Q: The target is the outer membrane protein assembly factor BamE, from Pseudomonadota: MAALKPGIGGDEIRSRFGPPASEWHNEDGTVTWEYPQGPEGLQCHMLTLNAVRVLTRVEQVLAEPYFARIEKGWTHDRVRRLLGRPRTAVFFPLKREEVWDWRIESSHPGTQVLFNVHFDEAGAVTGTSRSEQSPGG

The starting nanobody, numbered sequentially: QVQLAESGGGLVQPGGSLRLSCSASGGDTVFGLMGWYRQAPGKQRELVASIYLSLDPITNYADSVKGRFTISRDNVEKRVYLEMNNLKPEDTAVYYCNAKGFRSEYWGQGTQVTVSS

Predicted structure:
């Protein structure tokens, strides 16, 4: 996925990697396709194609430059558009918050790290955090 | 203590159908995603289908099962179903229920699905 070069056609991408998990139509007439590595993977690629369905940009969005863009007050849709589908999204009724998480690369062998986005009851981002998840269980 | 109970596996002819069920019980864990993985002998375990429990019921499917399998959830219970239609010999595997919560993940013991003439 990350080795794709701009200039490849959308039909070739779909033939090689299947249909995208999501498709967004941008205001400038381009289209963005989401290619996540599924719930267990560490990467999600956003492929942007121009109006004639030719690839112009490939972004691995589960990375610090993208995490840093998230601000208080962002909606579910805006976070979903930025990072793709989360590993899970859990609502905690007593705390009246919802937490979305993604698996991300860990600098510590043997640990699984999650990047978390916290939302209030109205669906607005209240903050982000990181947590560890032990393998197995 | 969280426990996942699978049911519905068995032996079926090619082209046949099966319905798997998984229910979660025990513990206070809140789950946000439930689904099914499968593992054939000598192969790595792979995602088959999953569905979010807490928000929009967005689904994920492996390419090999799209159009043939349907995952659904019970709105009242923490339970998910996998409807498997037009089964093929390559669908033969042990099917495992999986449930993910915040910082947590649980697996069922598995149920055998065998597609053979």
């Amino acid at each position: 996925m990350a080795a794709l070069k701009p200039g490849i056609g959308g039909d070739e991408i779909r033939s090689r990697f299947g249909p995208p998990a999501s498709e967004w139509h941008n205001e400038d007439g381009t289209v963005t396709w989401e290619y996540p590595q599924g719930p267990e993977g560490l990467q999600c690629h956003m492929l942007t194609l121009n109006a004639v369905r030719v690839l112009t940009r490939v972004e691995q969005v589960l990375a610090e430059p993208y995490f840093a863009r998230i601000e208080k007050g962002w909606t579910h849709d805006r976070v979903r558009r930025l990072l793709g589908r989360p590993r899970t999204a859990v609502f905690f009724p007593l705390k009246r918050e919802e937490v979305w998480d993604w698996r991300i690369e860990s600098s510590h062998p043997g640990t699984q790290v999650l990047f978390n986005v916290h939302f209030d009851e109205a669906g607005a981002v209240t903050g982000t955090s990181r947590s560890e998840q032990s393998p197995g269980g | 203590q969280v426990q996942l109970a699978e049911s519905g596996g068995g032996l079926v002819q090619p082209g046949g159908s099966l319905r798997l069920s998984c229910s979660a019980s025990g513990g206070d864990t809140v789950f946000g995603l439930m689904g099914w993985y499968r593992q054939a002998p000598g192969k790595q375990r792979e995602l088959v289908a999953s569905i979010y429990l807490s928000l929009d019921p967005i689904t994920n499917y492996a390419d090999s099962v799209k159009g043939r399998f349907t995952i659904s959830r019970d709105n009242v219970e923490k339970r998910v179903y996998l409807e498997m239609n037009n089964l093929k010999p390559e669908d033969t595997a042990v099917y495992y229920c999986n449930a993910k919560g915040f910082r947590s993940e649980y697996w069922g013991q598995g149920t055998q699905v065998t597609v053979s003439s």

A: All structures and outcomes here are computed, and none has been tested by experiment.

Q: What comes of L to Q at position 33 in CDR1, with Y to L at 52 and S to G at 54 in CDR2? L33 touches the target's P39 and T88, while Y52 and S54 hydrogen-bond to its backbone at P86 and A89.

A: A predicted gain, so this variant becomes the template. Q33 bonds to the target's R87 backbone, L52 lies against its P86, T88 and A89, and the binder's G54 and G32 pair backbone to backbone with A89. Closer strand pairing may help, but no single mutation can be credited.

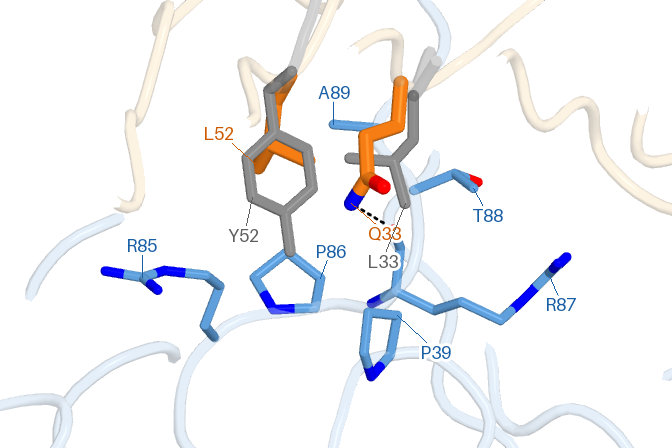
Y52L and L33Q near target P39 and R85 to A89, with old side chains gray, new ones orange and target residues blue. The close-ups each come from a single predicted structure, whose polar contacts are dashed; the text goes by what most predictions agree on, which may be fewer bonds.

Q: And G to W at position 54, which pairs with the target's A89?

A: A large predicted loss. No reliable pose emerges, probably because an indole cannot fit where the backbones meet.

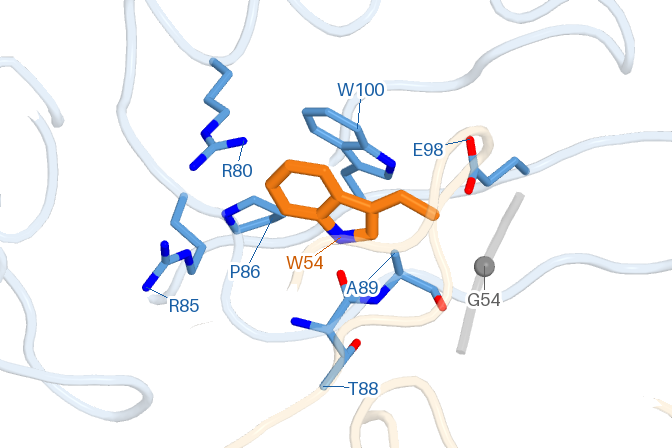
G54W overlaid on the template's pose, near target A89, E98 and W100.

Q: What about L to Y at position 52, resting on the target's P86, T88 and A89?

A: Restoring tyrosine is computed to be strongly unfavorable, and the placement becomes uncertain. Compact leucine may suit this stretch better.

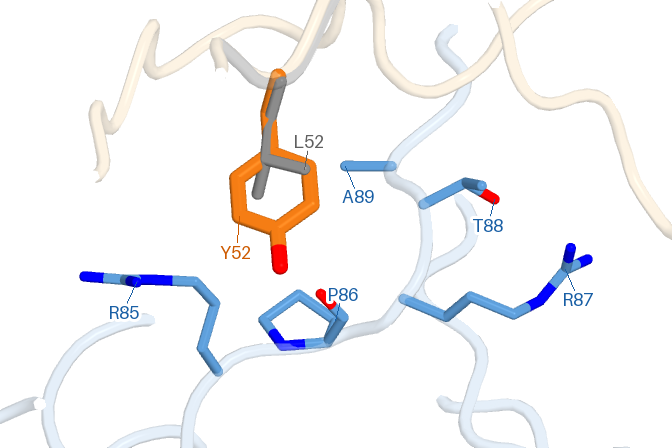
L52Y overlaid on the template's pose, beside target R85 to A89.

Q: In CDR3, R103 hydrogen-bonds to the target's E132 backbone. How does R to L at position 103 fare?

A: It is predicted to be very harmful, with no dependable pose. Leucine's side chain cannot hydrogen-bond, which likely matters on this polar patch.

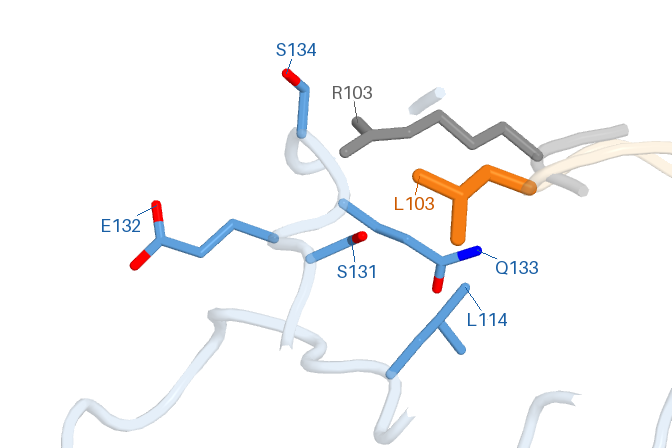
R103L overlaid on the template's pose, near target L114 and S131 to S134.

Q: And L to G at position 53, which only grazes the target's A89?

A: The predicted loss is large, and no clear pose remains. So faint a contact does not explain it; a second consecutive glycine may loosen CDR2.

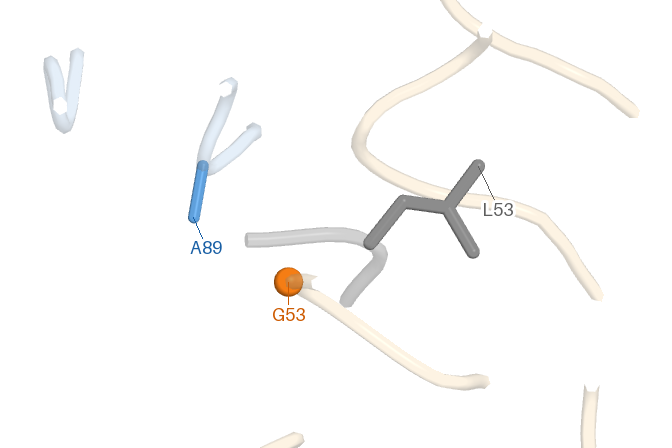
L53G overlaid on the template's pose, beside target A89.

Q: What does R to H at position 103 do, replacing the arginine bonded to the target's E132 backbone?

A: It is computed to be favorable and joins the template. H103 hydrogen-bonds to the target's Q133, suggesting that a shorter polar side chain fits well here.

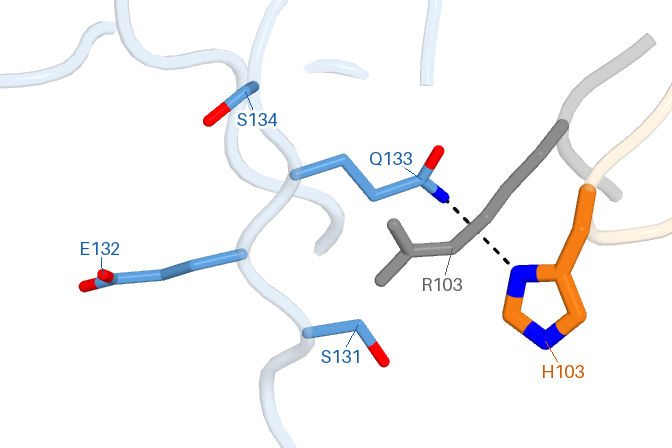
R103H beside target S131 to S134.

Q: Next is G to R at position 101 in CDR3, where glycine brushes the target's R87 and T88.

A: This brings a predicted gain and is kept. R101 leans on the target's F92, as does the binder's V30, which leaves V90. The binder's L53 and D56 gain bonds to the target's A89 and H76. Arginine against an aromatic ring may help, as may the wider shift.

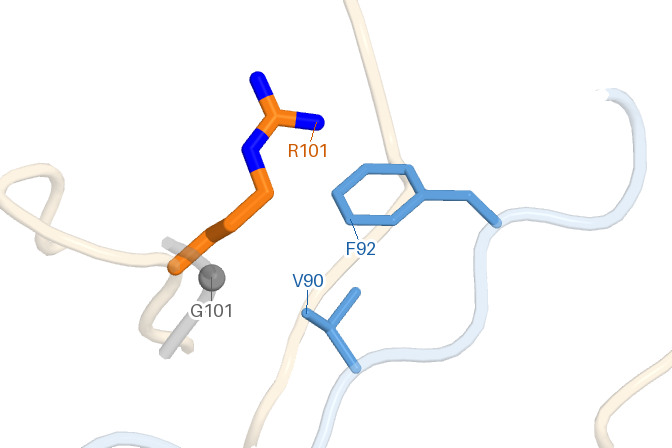
G101R near target V90 and F92.

Q: What about L to Y at position 52, L to M at 55 and D to S at 56? L52 covers the target's P86, T88 and A89, L55 touches its F91, E98 and E121, and D56 bonds to its H76.

A: Together they are predicted to be very harmful. Y52 adds a bond to the target's P86 backbone and M55 keeps leucine's contacts, but S56 loses the H76 bond, and the binder's E105 nears the target's like-charged E40. Tyrosine can evidently be accommodated, though its earlier result makes it a suspect.

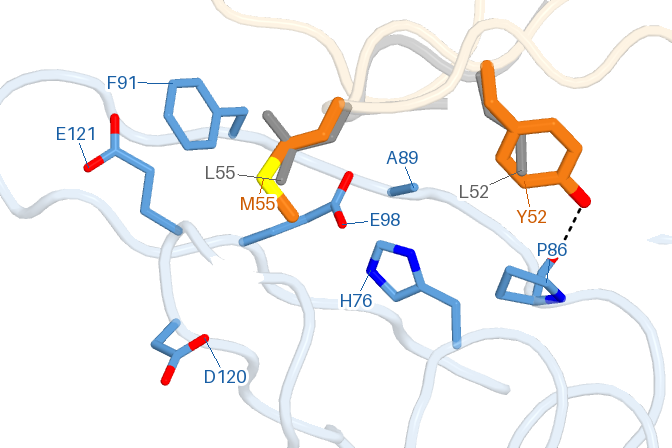
L55M and L52Y among target P86, A89, F91, E98 and E121.

Q: And S to N at position 50, G to Y at 54 and L to A at 55? S50 has no lasting contact, G54 pairs with the target's A89, and L55 sits against its F91, E98 and E121.

A: A large predicted loss, without a trustworthy pose. Tyrosine may crowd position 54 as tryptophan seems to, but the mutations cannot be separated.

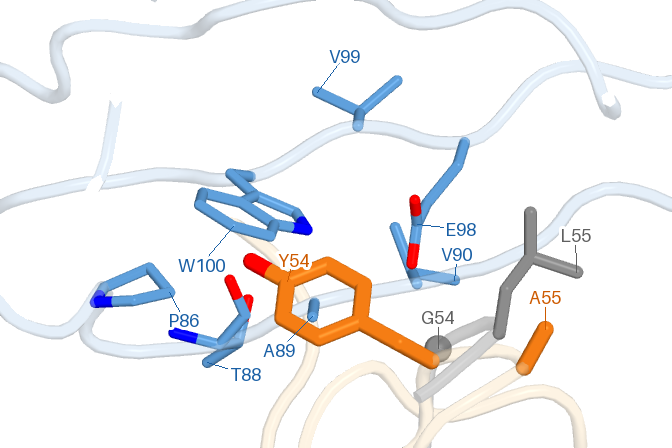
L55A and G54Y overlaid on the template's pose, near target A89, E98 and W100.

Q: In CDR3, F102 nestles among the target's V90, F92, V99 and L114, its backbone bonded to R87. What of F to L at position 102?

A: It is computed to be highly unfavorable, and the pose is unresolved. Leucine probably underfills this hydrophobic patch.

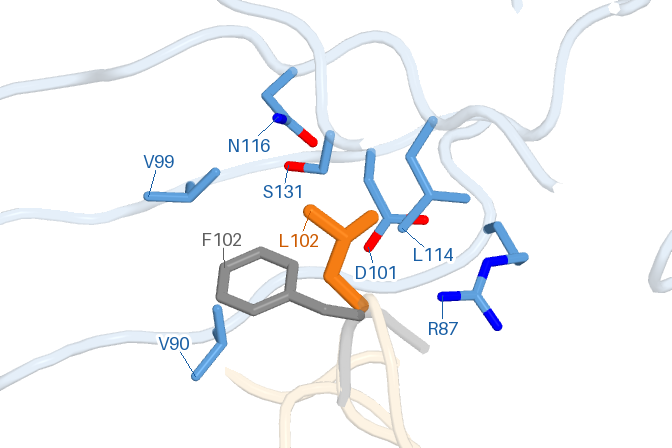
F102L overlaid on the template's pose, near target V90, V99 and L114.

Q: What about L to V at positions 53 and 55, with H to T at 103? L53 pairs with the target's A89, L55 meets its F91, E98 and E121, and H103 contacts its Q112, L114 and S131 to Q133.

A: The set is predicted to be very harmful, leaving no convincing pose. Shorter, beta-branched side chains may lose reach or strain the loops, though which matters is unclear.

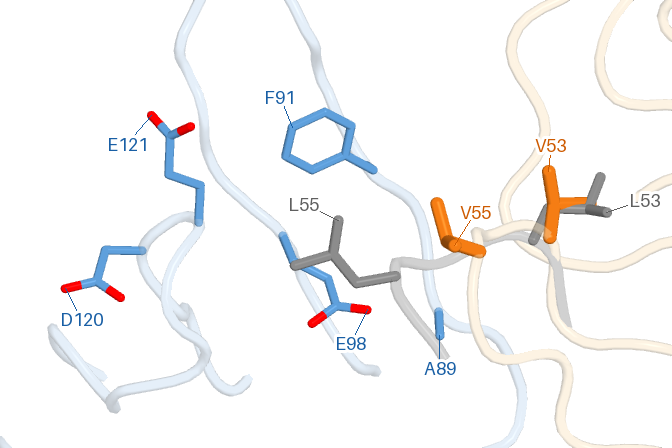
L55V and L53V overlaid on the template's pose, near target A89, F91, E98 and E121.

Q: And L to K at position 55 alone, beside the target's F91, E98 and E121?

A: The result is a large predicted loss, despite the nearby acids. K55 bonds to the target's E121 backbone but forms no salt bridge, and the binder's L53 and D56 lose their bonds to A89 and H76. Leucine's nonpolar shape may seat the loop better.

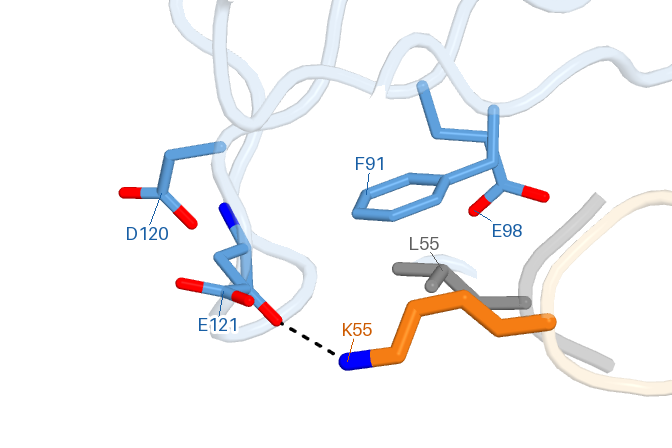
L55K near target F91, E98, D120 and E121.

Q: How about S to D at position 50, where serine has no stable partner on the target?

A: It is predicted to be helpful and is carried forward. D50 forms a salt bridge with the target's R85, which the binder's L52 now also touches. The charge pair probably outweighs the hydrogen bonds that the binder's Q33 and L53 give up.

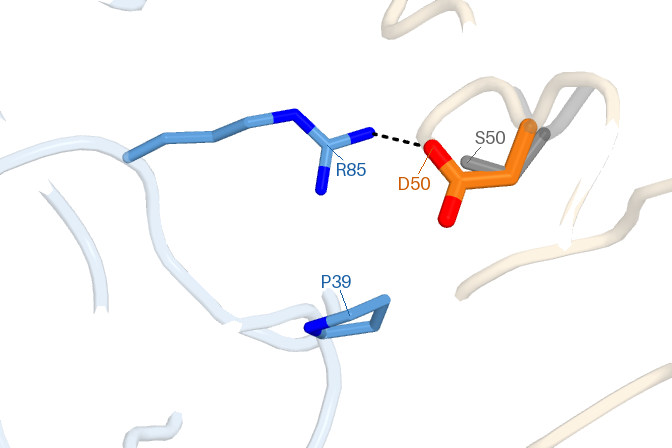
S50D near target P39 and R85.

Q: In CDR1, G32 pairs with the target's A89 backbone. What happens with G to T at position 32?

A: The change is computed to be strongly unfavorable, with no assured pose. A branched side chain likely obstructs the close backbone approach.

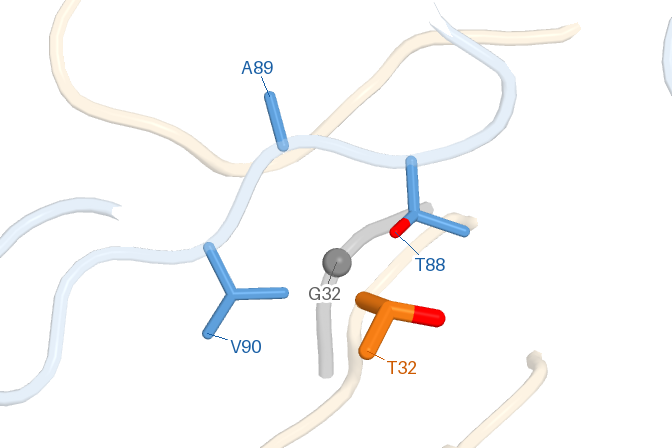
G32T beside target T88, A89 and V90.

Q: And D to S at position 50, L to R at 52 and G to S at 54? D50 pairs with the target's R85, L52 lines its R85, P86, T88 and A89, and G54 bonds to A89.

A: A large predicted loss, and no credible pose. Removing the salt bridge while adding a positive charge near the target's R85 is a plausible cause, though none of these mutations is isolated here.

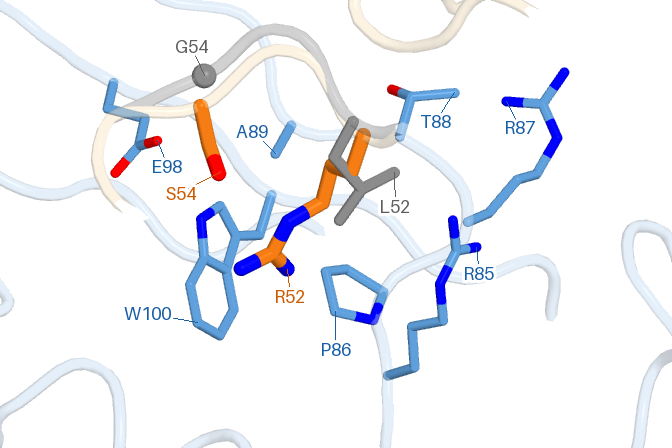
L52R and G54S overlaid on the template's pose, near target R85 to A89.

Q: Which design is best overall?

A: The template carrying Q33, D50, L52, G54, R101 and H103, a large predicted gain over the start with a confidently modelled interface: QVQLAESGGGLVQPGGSLRLSCSASGGDTVFGQMGWYRQAPGKQRELVADILLGLDPITNYADSVKGRFTISRDNVEKRVYLEMNNLKPEDTAVYYCNAKRFHSEYWGQGTQVTVSS

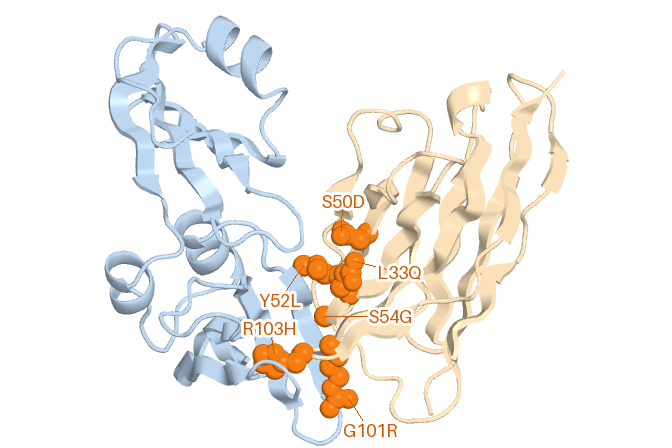
The whole final complex, with the target pale blue, the binder pale orange and side chains that differ from the start as orange spheres.

Q: What does this target want from a binder?

A: The predictions favor close backbone pairing with the target's A89, through glycines at binder positions 32 and 54. Alongside, they favor aspartate at 50 for the target's R85, leucine at 52 along P86 to A89, and leucine at 55 against F91. In CDR3 they prefer phenylalanine at 102 on the target's hydrophobic patch and histidine at 103 near Q112 and Q133. Arginine at 101 is also favored, although its contact with the target's F92 does not persist in the final model.

They disfavor bulk at binder positions 32 and 54, tyrosine at 52, glycine at 53, lysine at 55, and leucine at 102 or 103.